# Designing a minibinder for an ArpU family regulator

The target was an ArpU family phage transcriptional regulator from Lentilactobacillus.

Target sequence: MINRTCTIQKAKKYLNEYHDWKIQSIVSSSQKASHECQVRIEALDRMSQVDESTALLADLLKDRYLNRWTLVKTCTDLAEKYDIGFISERTGYRYQNMALLIFAQTIPEQLVCVQ

Starting binder: HLTYLERLIRGFSPFMERQRAKTERNRERQRRWLRRNPNRDQDDDDEEGFEARRRRRRANGEEDEDEEEDDEIDREFDAMLAAAA

Computed backbone of the complex, before any changes:
Amino acid sequence: MINRTCTIQKAKKYLNEYHDWKIQSIVSSSQKASHECQVRIEALDRMSQVDESTALLADLLKDRYLNRWTLVKTCTDLAEKYDIGFISERTGYRYQNMALLIFAQTIPEQLVCVQ
Amino acid sequence: HLTYLERLIRGFSPFMERQRAKTERNRERQRRWLRRNPNRDQDDDDEEGFEARRRRRRANGEEDEDEEEDDEIDREFDAMLAAAA
């Protein structure tokens, strides 16, 4: 049985590392740092290929973790792009947690926590 | 037999179609929200901070029509999660 809270936290930590890897790839031209950025980008691209709903979730993660947009800005963009009209902050956090849970299960790294 | 991942994906798609079916209601929510929050684009608390603000509003009896709509959305979302589990 999957521990959702633990799995979401691992996925969040993994995606939060993108910013530090990105800075390092620019400052030191590190191949390791460049690779770590690419792995995360490619995983989100794979997630985007599943269907339209899952593509929305992948876009949310790109906005939040790769582009570092606020939740409100992210929700505003997604609501327009996918013709939803409005996504509240409250609903936005639910979507973010769902996106993290799905992302954790699509990546070869061991991000899934089992009870 | 479907994996948990597959069940989540299959459950989320129809949930999103139901939200899109409410587009006009949602646009009205957006218009109300923008009127009440003309400069609301810089505060990005984490989820814990947001929940603390929401608990304070509920404790003060400051719920409104948008809270009821979000309660309905949460119920639908929770039903989807339960079906996928």

All the structures and outcomes here were predicted rather than measured, so experiments might tell a different story.

## Trial 1: R54H and D74N

We began with R54H and D74N, which appeared to leave predicted binding unaffected. Histidine removed a positive charge that had sat beside the target's Arg90. In the binder's third helix, however, Asn74 gave up salt bridges to target Arg90 and Arg94 for a hydrogen bond to Thr91. Gain and loss may have cancelled, and the starting design remained the incumbent, our best so far.

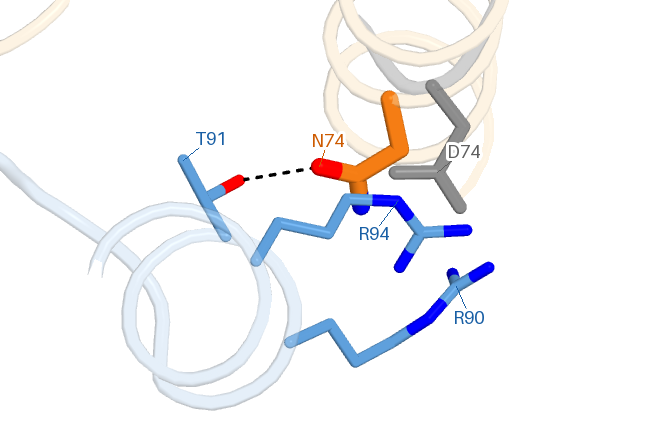
D74N is shown with the old side chain in gray, the new one in orange, and target Arg90, Thr91 and Arg94 in blue. Each close-up shows one of several predicted models, with close polar atoms joined by dashes; some don't hold up in repeat predictions, and the text doesn't count them.

## Trial 2: N39G and F50V

The modeled complex suggested that N39G with F50V did not change binding. Binder loop position 39 made no lasting target contact either way. In the second helix, valine reached the same target residues as phenylalanine, Glu89, Arg90 and Tyr93, so the ring seemed dispensable. We kept the incumbent.

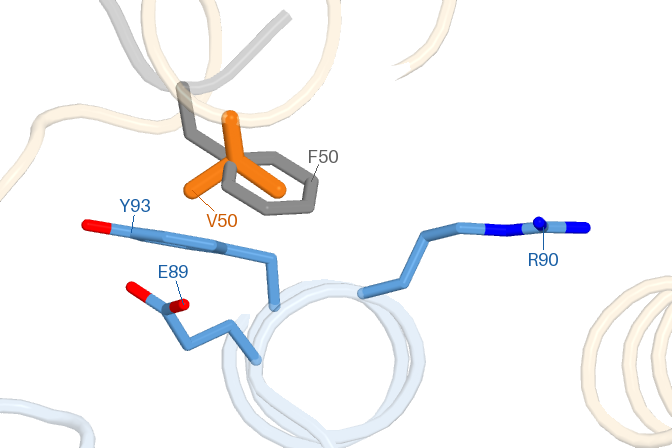
Here is F50V beside target Glu89, Arg90 and Tyr93.

## Trial 3: I9T and R27Q

I9T and R27Q against the incumbent gave a tie in predicted binding, and neither was kept. Both lay in the first helix. Threonine still rested against the target's Val50, while glutamine lost the arginine's salt bridge to target Asp83. That bridge was perhaps less important than it looked.

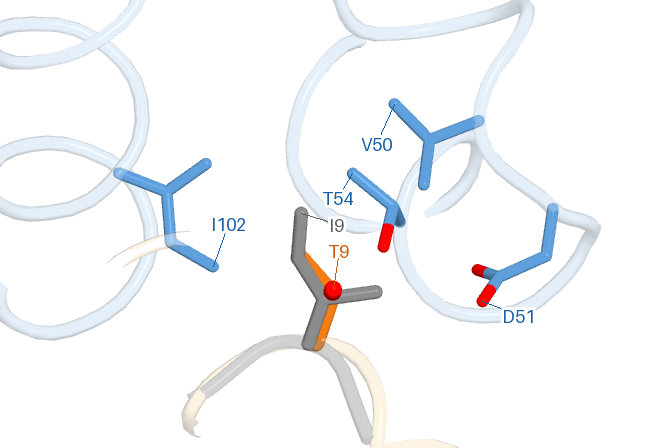
I9T appears among target Val50, Asp51, Thr54 and Ile102.

## Trial 4: F50V and D74N

Next we modeled F50V with D74N, and the pair appeared to enhance binding, making it the new incumbent. Binder Val50 stayed against target Glu89, Arg90 and Tyr93, and binder Asn74 again traded its salt bridges for a hydrogen bond to target Thr91. The binder's Asp41 also picked up target Thr70 and Val72.

Notice that each substitution had already tied alongside a different partner, with much the same contacts. Those contacts did not explain why this pairing did better.

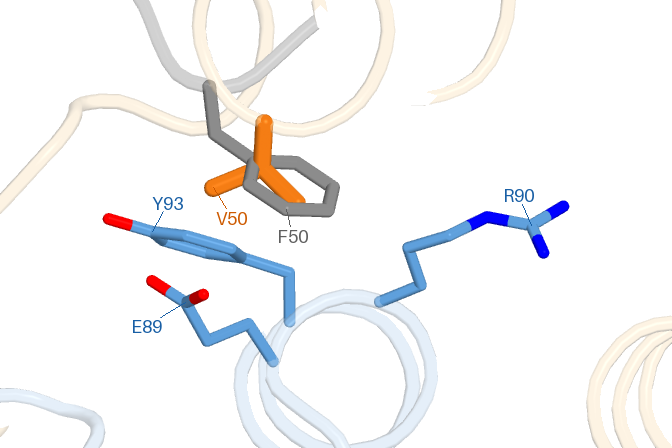
This view shows F50V with target Glu89, Arg90 and Tyr93.

## Trial 5: R54H and L81E

With R54H and L81E added, the modeled complex suggested tighter binding. Binder His54 hydrogen-bonded to target Arg90, where like charges had faced each other. Near the end of the third helix, Leu81 had only grazed the target's Arg4 and Met98, whereas glutamate formed a salt bridge with the first and lay against the second. Either improvement in charge matching could have helped, and both substitutions joined the incumbent.

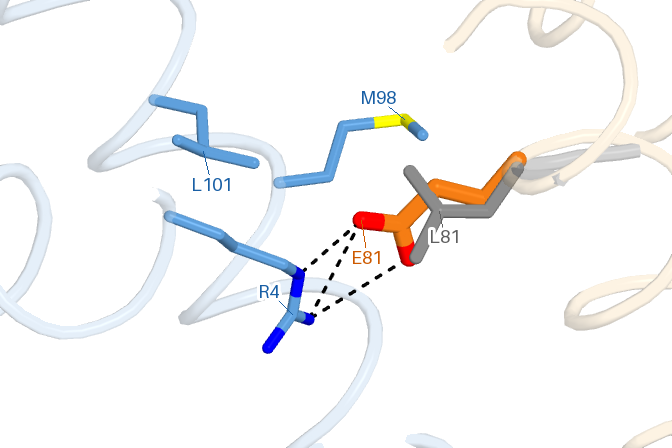
L81E is drawn with target Arg4, Met98 and Leu101.

## Trial 6: S13P and D45S

Setting S13P and D45S against the incumbent gave the incumbent the predicted advantage. Serine at loop position 45 kept a backbone hydrogen bond to target Tyr93 and removed a negative charge near target Glu89, which sounded helpful. Proline settled against target Ser53, but it lacks the amide hydrogen a helix needs, so strain in the first helix was a plausible cost.

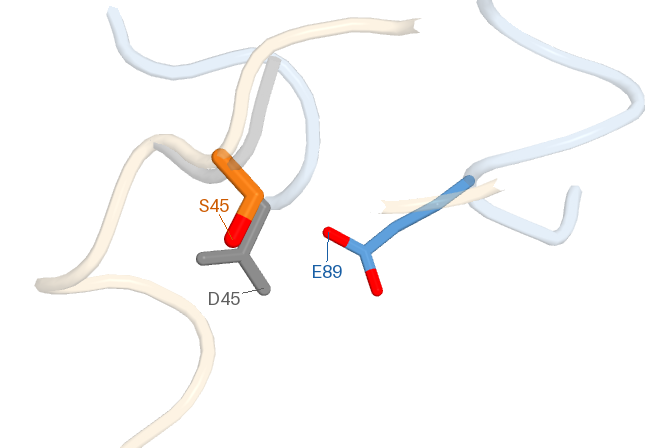
Here D45S sits near target Glu89.

## Trial 7: S13L and F77M

We then modeled S13L and F77M, which appeared to impair binding. Leucine, like the serine before it, only brushed target Asp51 and Ser53. In the third helix, methionine retained the phenylalanine's target neighbors, Arg94, Tyr95 and Met98, and added a backbone hydrogen bond to Arg94. A flexible chain may have filled that site less well than a ring, though the contacts left the cause open.

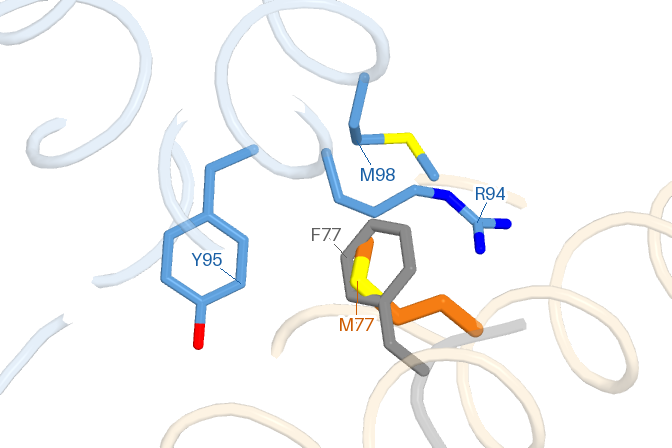
F77M is shown against target Arg94, Tyr95 and Met98.

## Trial 8: R29M and D44E

For R29M with D44E, the modeled complex suggested no change in binding. Binder Met29 leaned on target Phe86, as arginine had. In the loop, Glu44 preserved the salt bridge to target Arg64 and the contacts with Thr70 and Leu71, and its longer reach added a hydrogen bond to target Tyr93. Even so, the incumbent stayed.

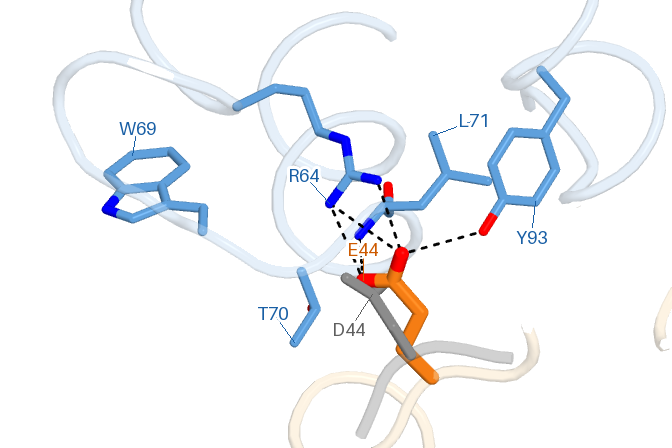
D44E appears with target Arg64, Trp69, Thr70, Leu71 and Tyr93.

## Trial 9: T23K and E47H

T23K and E47H versus the incumbent came out in the incumbent's favor for predicted binding. Binder Thr23 had hydrogen-bonded to the backbone of target Asp83. Lysine formed a salt bridge with Asp83 instead, while binder Arg27 lost its own. Binder His47 kept the glutamate's contacts with target Tyr93 and Asn97. The variant may simply have relocated a salt bridge at the price of a hydrogen bond.

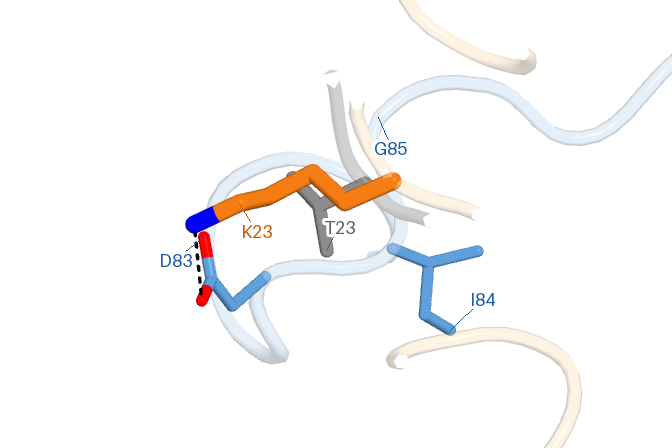
Here is T23K alongside target Asp83, Ile84 and Gly85.

## Trial 10: E51D and F77M

Modeled next were E51D and F77M, and they appeared to weaken binding. In the second helix, Glu51 had bridged to target Arg90 and Arg94. Aspartate, with the same charge on a shorter chain, made no stable contact. Binder Met77 again kept the ring's neighbors, but having featured in an earlier loss, it could have shared the blame.

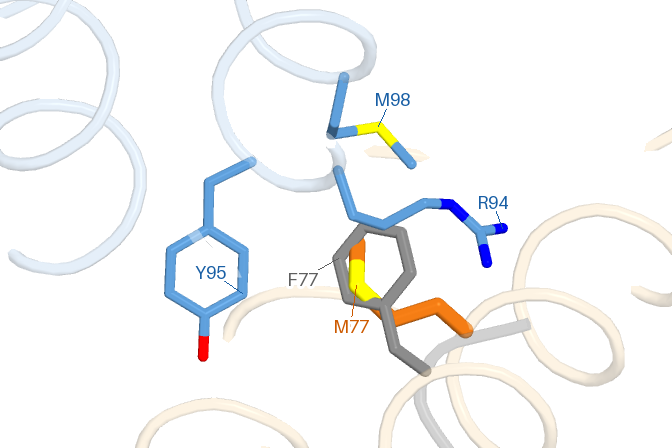
This view places F77M beside target Arg94, Tyr95 and Met98.

## Trial 11: R40K and V50E

The modeled complex suggested that R40K with V50E loosened binding. Both concerned the target's Glu89. Binder Arg40 had formed a salt bridge with it, while lysine lay against target Val72 instead. Binder Glu50 gave up the valine's packing and brought a negative charge close to that same glutamate. Replacing attraction with repulsion probably hurt.

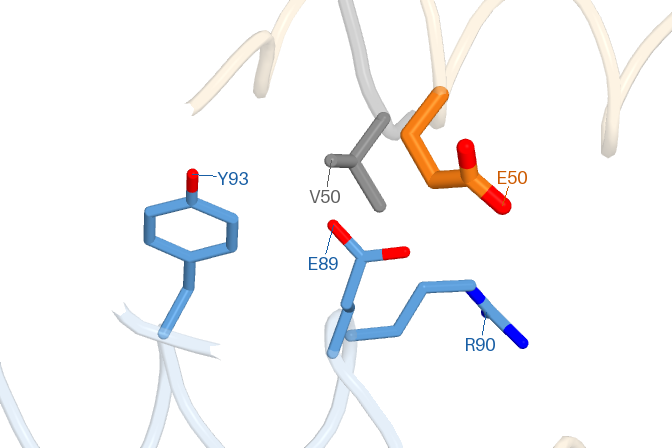
V50E is drawn among target Glu89, Arg90 and Tyr93.

## Trial 12: F15I and N26Q

When F15I and N26Q met the incumbent, the predicted advantage went to the incumbent. In the first helix, isoleucine lost the phenylalanine's contact with target Tyr95. Glutamine stayed against target Gly85 and Phe86 but lost the asparagine's hydrogen bond to the backbone of target Ile84. Both substitutions kept the broad chemistry, so shape and length seemed to matter.

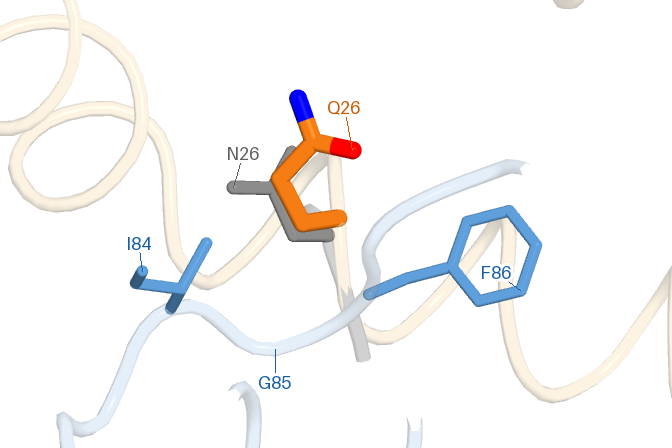
N26Q is shown next to target Ile84, Gly85 and Phe86.

## Trial 13: Y4K and I9A

Here we modeled Y4K and I9A, which appeared to impair binding severely. Lysine still touched target Ile2, but offered that hydrophobic residue a charged chain in place of a ring. Alanine only skimmed target Val50, where isoleucine had nestled. Thinner hydrophobic packing at the start of the first helix was a likely cause.

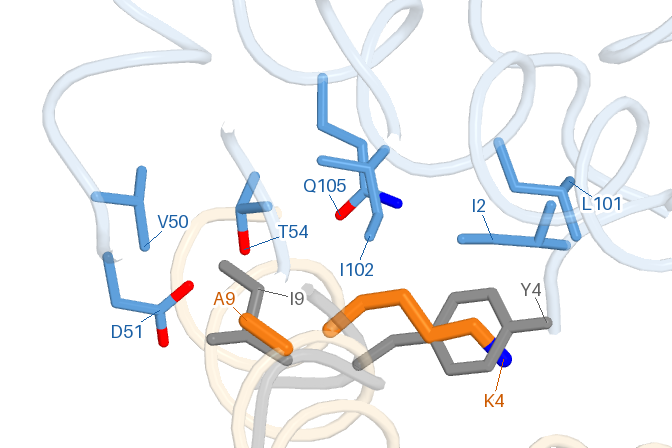
I9A and Y4K appear with target Ile2, Val50, Asp51, Thr54, Leu101, Ile102 and Gln105.

## Trial 14: Q19F and M80W

With Q19F and M80W, the modeled complex suggested looser binding. Binder Phe19 pressed against target Ile84, Thr91 and Tyr95, where glutamine had made little contact, and binder Trp80 stayed on target Met98. But the binder's Phe15 and Met16 lost target Tyr95, and its Phe12 lost target Met98. The bulkier newcomers may have crowded out their neighbors.

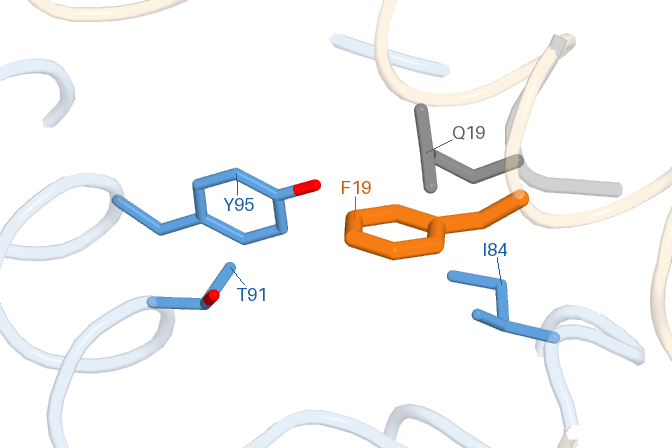
Here Q19F faces target Ile84, Thr91 and Tyr95.

## Trial 15: L8F and D41S

L8F and D41S against the incumbent left the incumbent far ahead in predicted binding. Phenylalanine kept target Ile102 and reached Met98, but binder Tyr4 came away from target Ile2, and binder Leu5 lost its backbone hydrogen bond to target Gln105. The ring may have pried up that end of the helix. In the loop, serine lost the aspartate's contact with target Lys73, another possible cost.

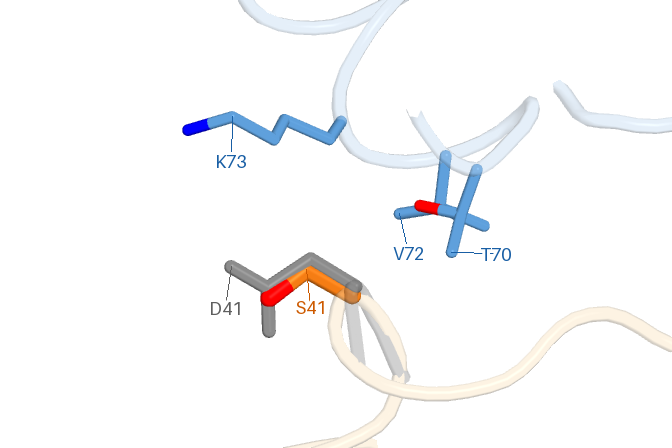
D41S is drawn beside target Thr70, Val72 and Lys73.

## Trial 16: Y4F and I73V

We modeled Y4F with I73V, and binding appeared unaffected, so the incumbent stood. Phenylalanine rested on target Ile2 as tyrosine had, suggesting that the hydroxyl contributed little. Binder position 73 only grazed target Thr91 with either side chain.

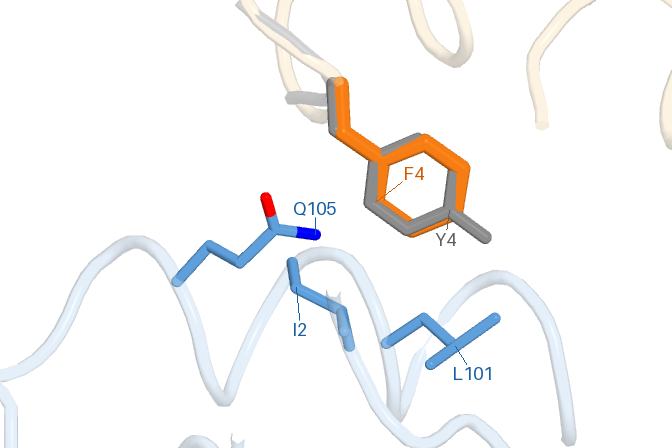
Y4F is shown with target Ile2, Leu101 and Gln105.

## The final design and what the predictions favored

The best design overall came from trial 5 and carried F50V, R54H, D74N and L81E.

Final binder: HLTYLERLIRGFSPFMERQRAKTERNRERQRRWLRRNPNRDQDDDDEEGVEARHRRRRANGEEDEDEEEDDEINREFDAMEAAAA

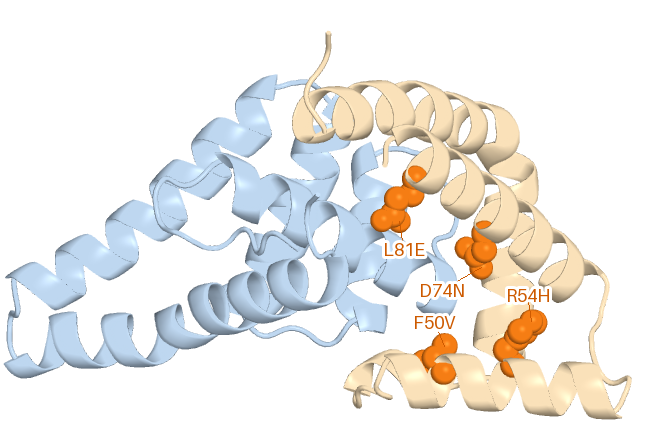
The whole final complex shows the target in pale blue and the binder in pale orange, with side chains that differ from the start as orange spheres.

So what did this target want? Substitutions came in pairs, so any lesson about a single position is an inference. Along the binder's first helix, the predictions favored closely fitted hydrophobic side chains: a ring at 4, leucine at 8, more than alanine at 9, and phenylalanine at 15. Binder Phe12, Met16 and Phe77 completed the packing around target Tyr95 and Met98, while the binder's short polar Thr23 and Asn26 suited the target's loop backbone.

Elsewhere, the predictions favored matched charges with enough reach: binder Arg40 for target Glu89, an acid at 44 for target Arg64, binder Glu51 for target Arg90 and Arg94, and binder Glu81 for target Arg4. Uncharged side chains sat well at binder positions 50, 54 and 74.

The disfavored variants put proline in the first helix, extra bulk at 8, 19 or 80, lysine at 4, 23 or 40, methionine at 77, or an acid at 50. Above all, the predictions favored new contacts that left the existing packing in place.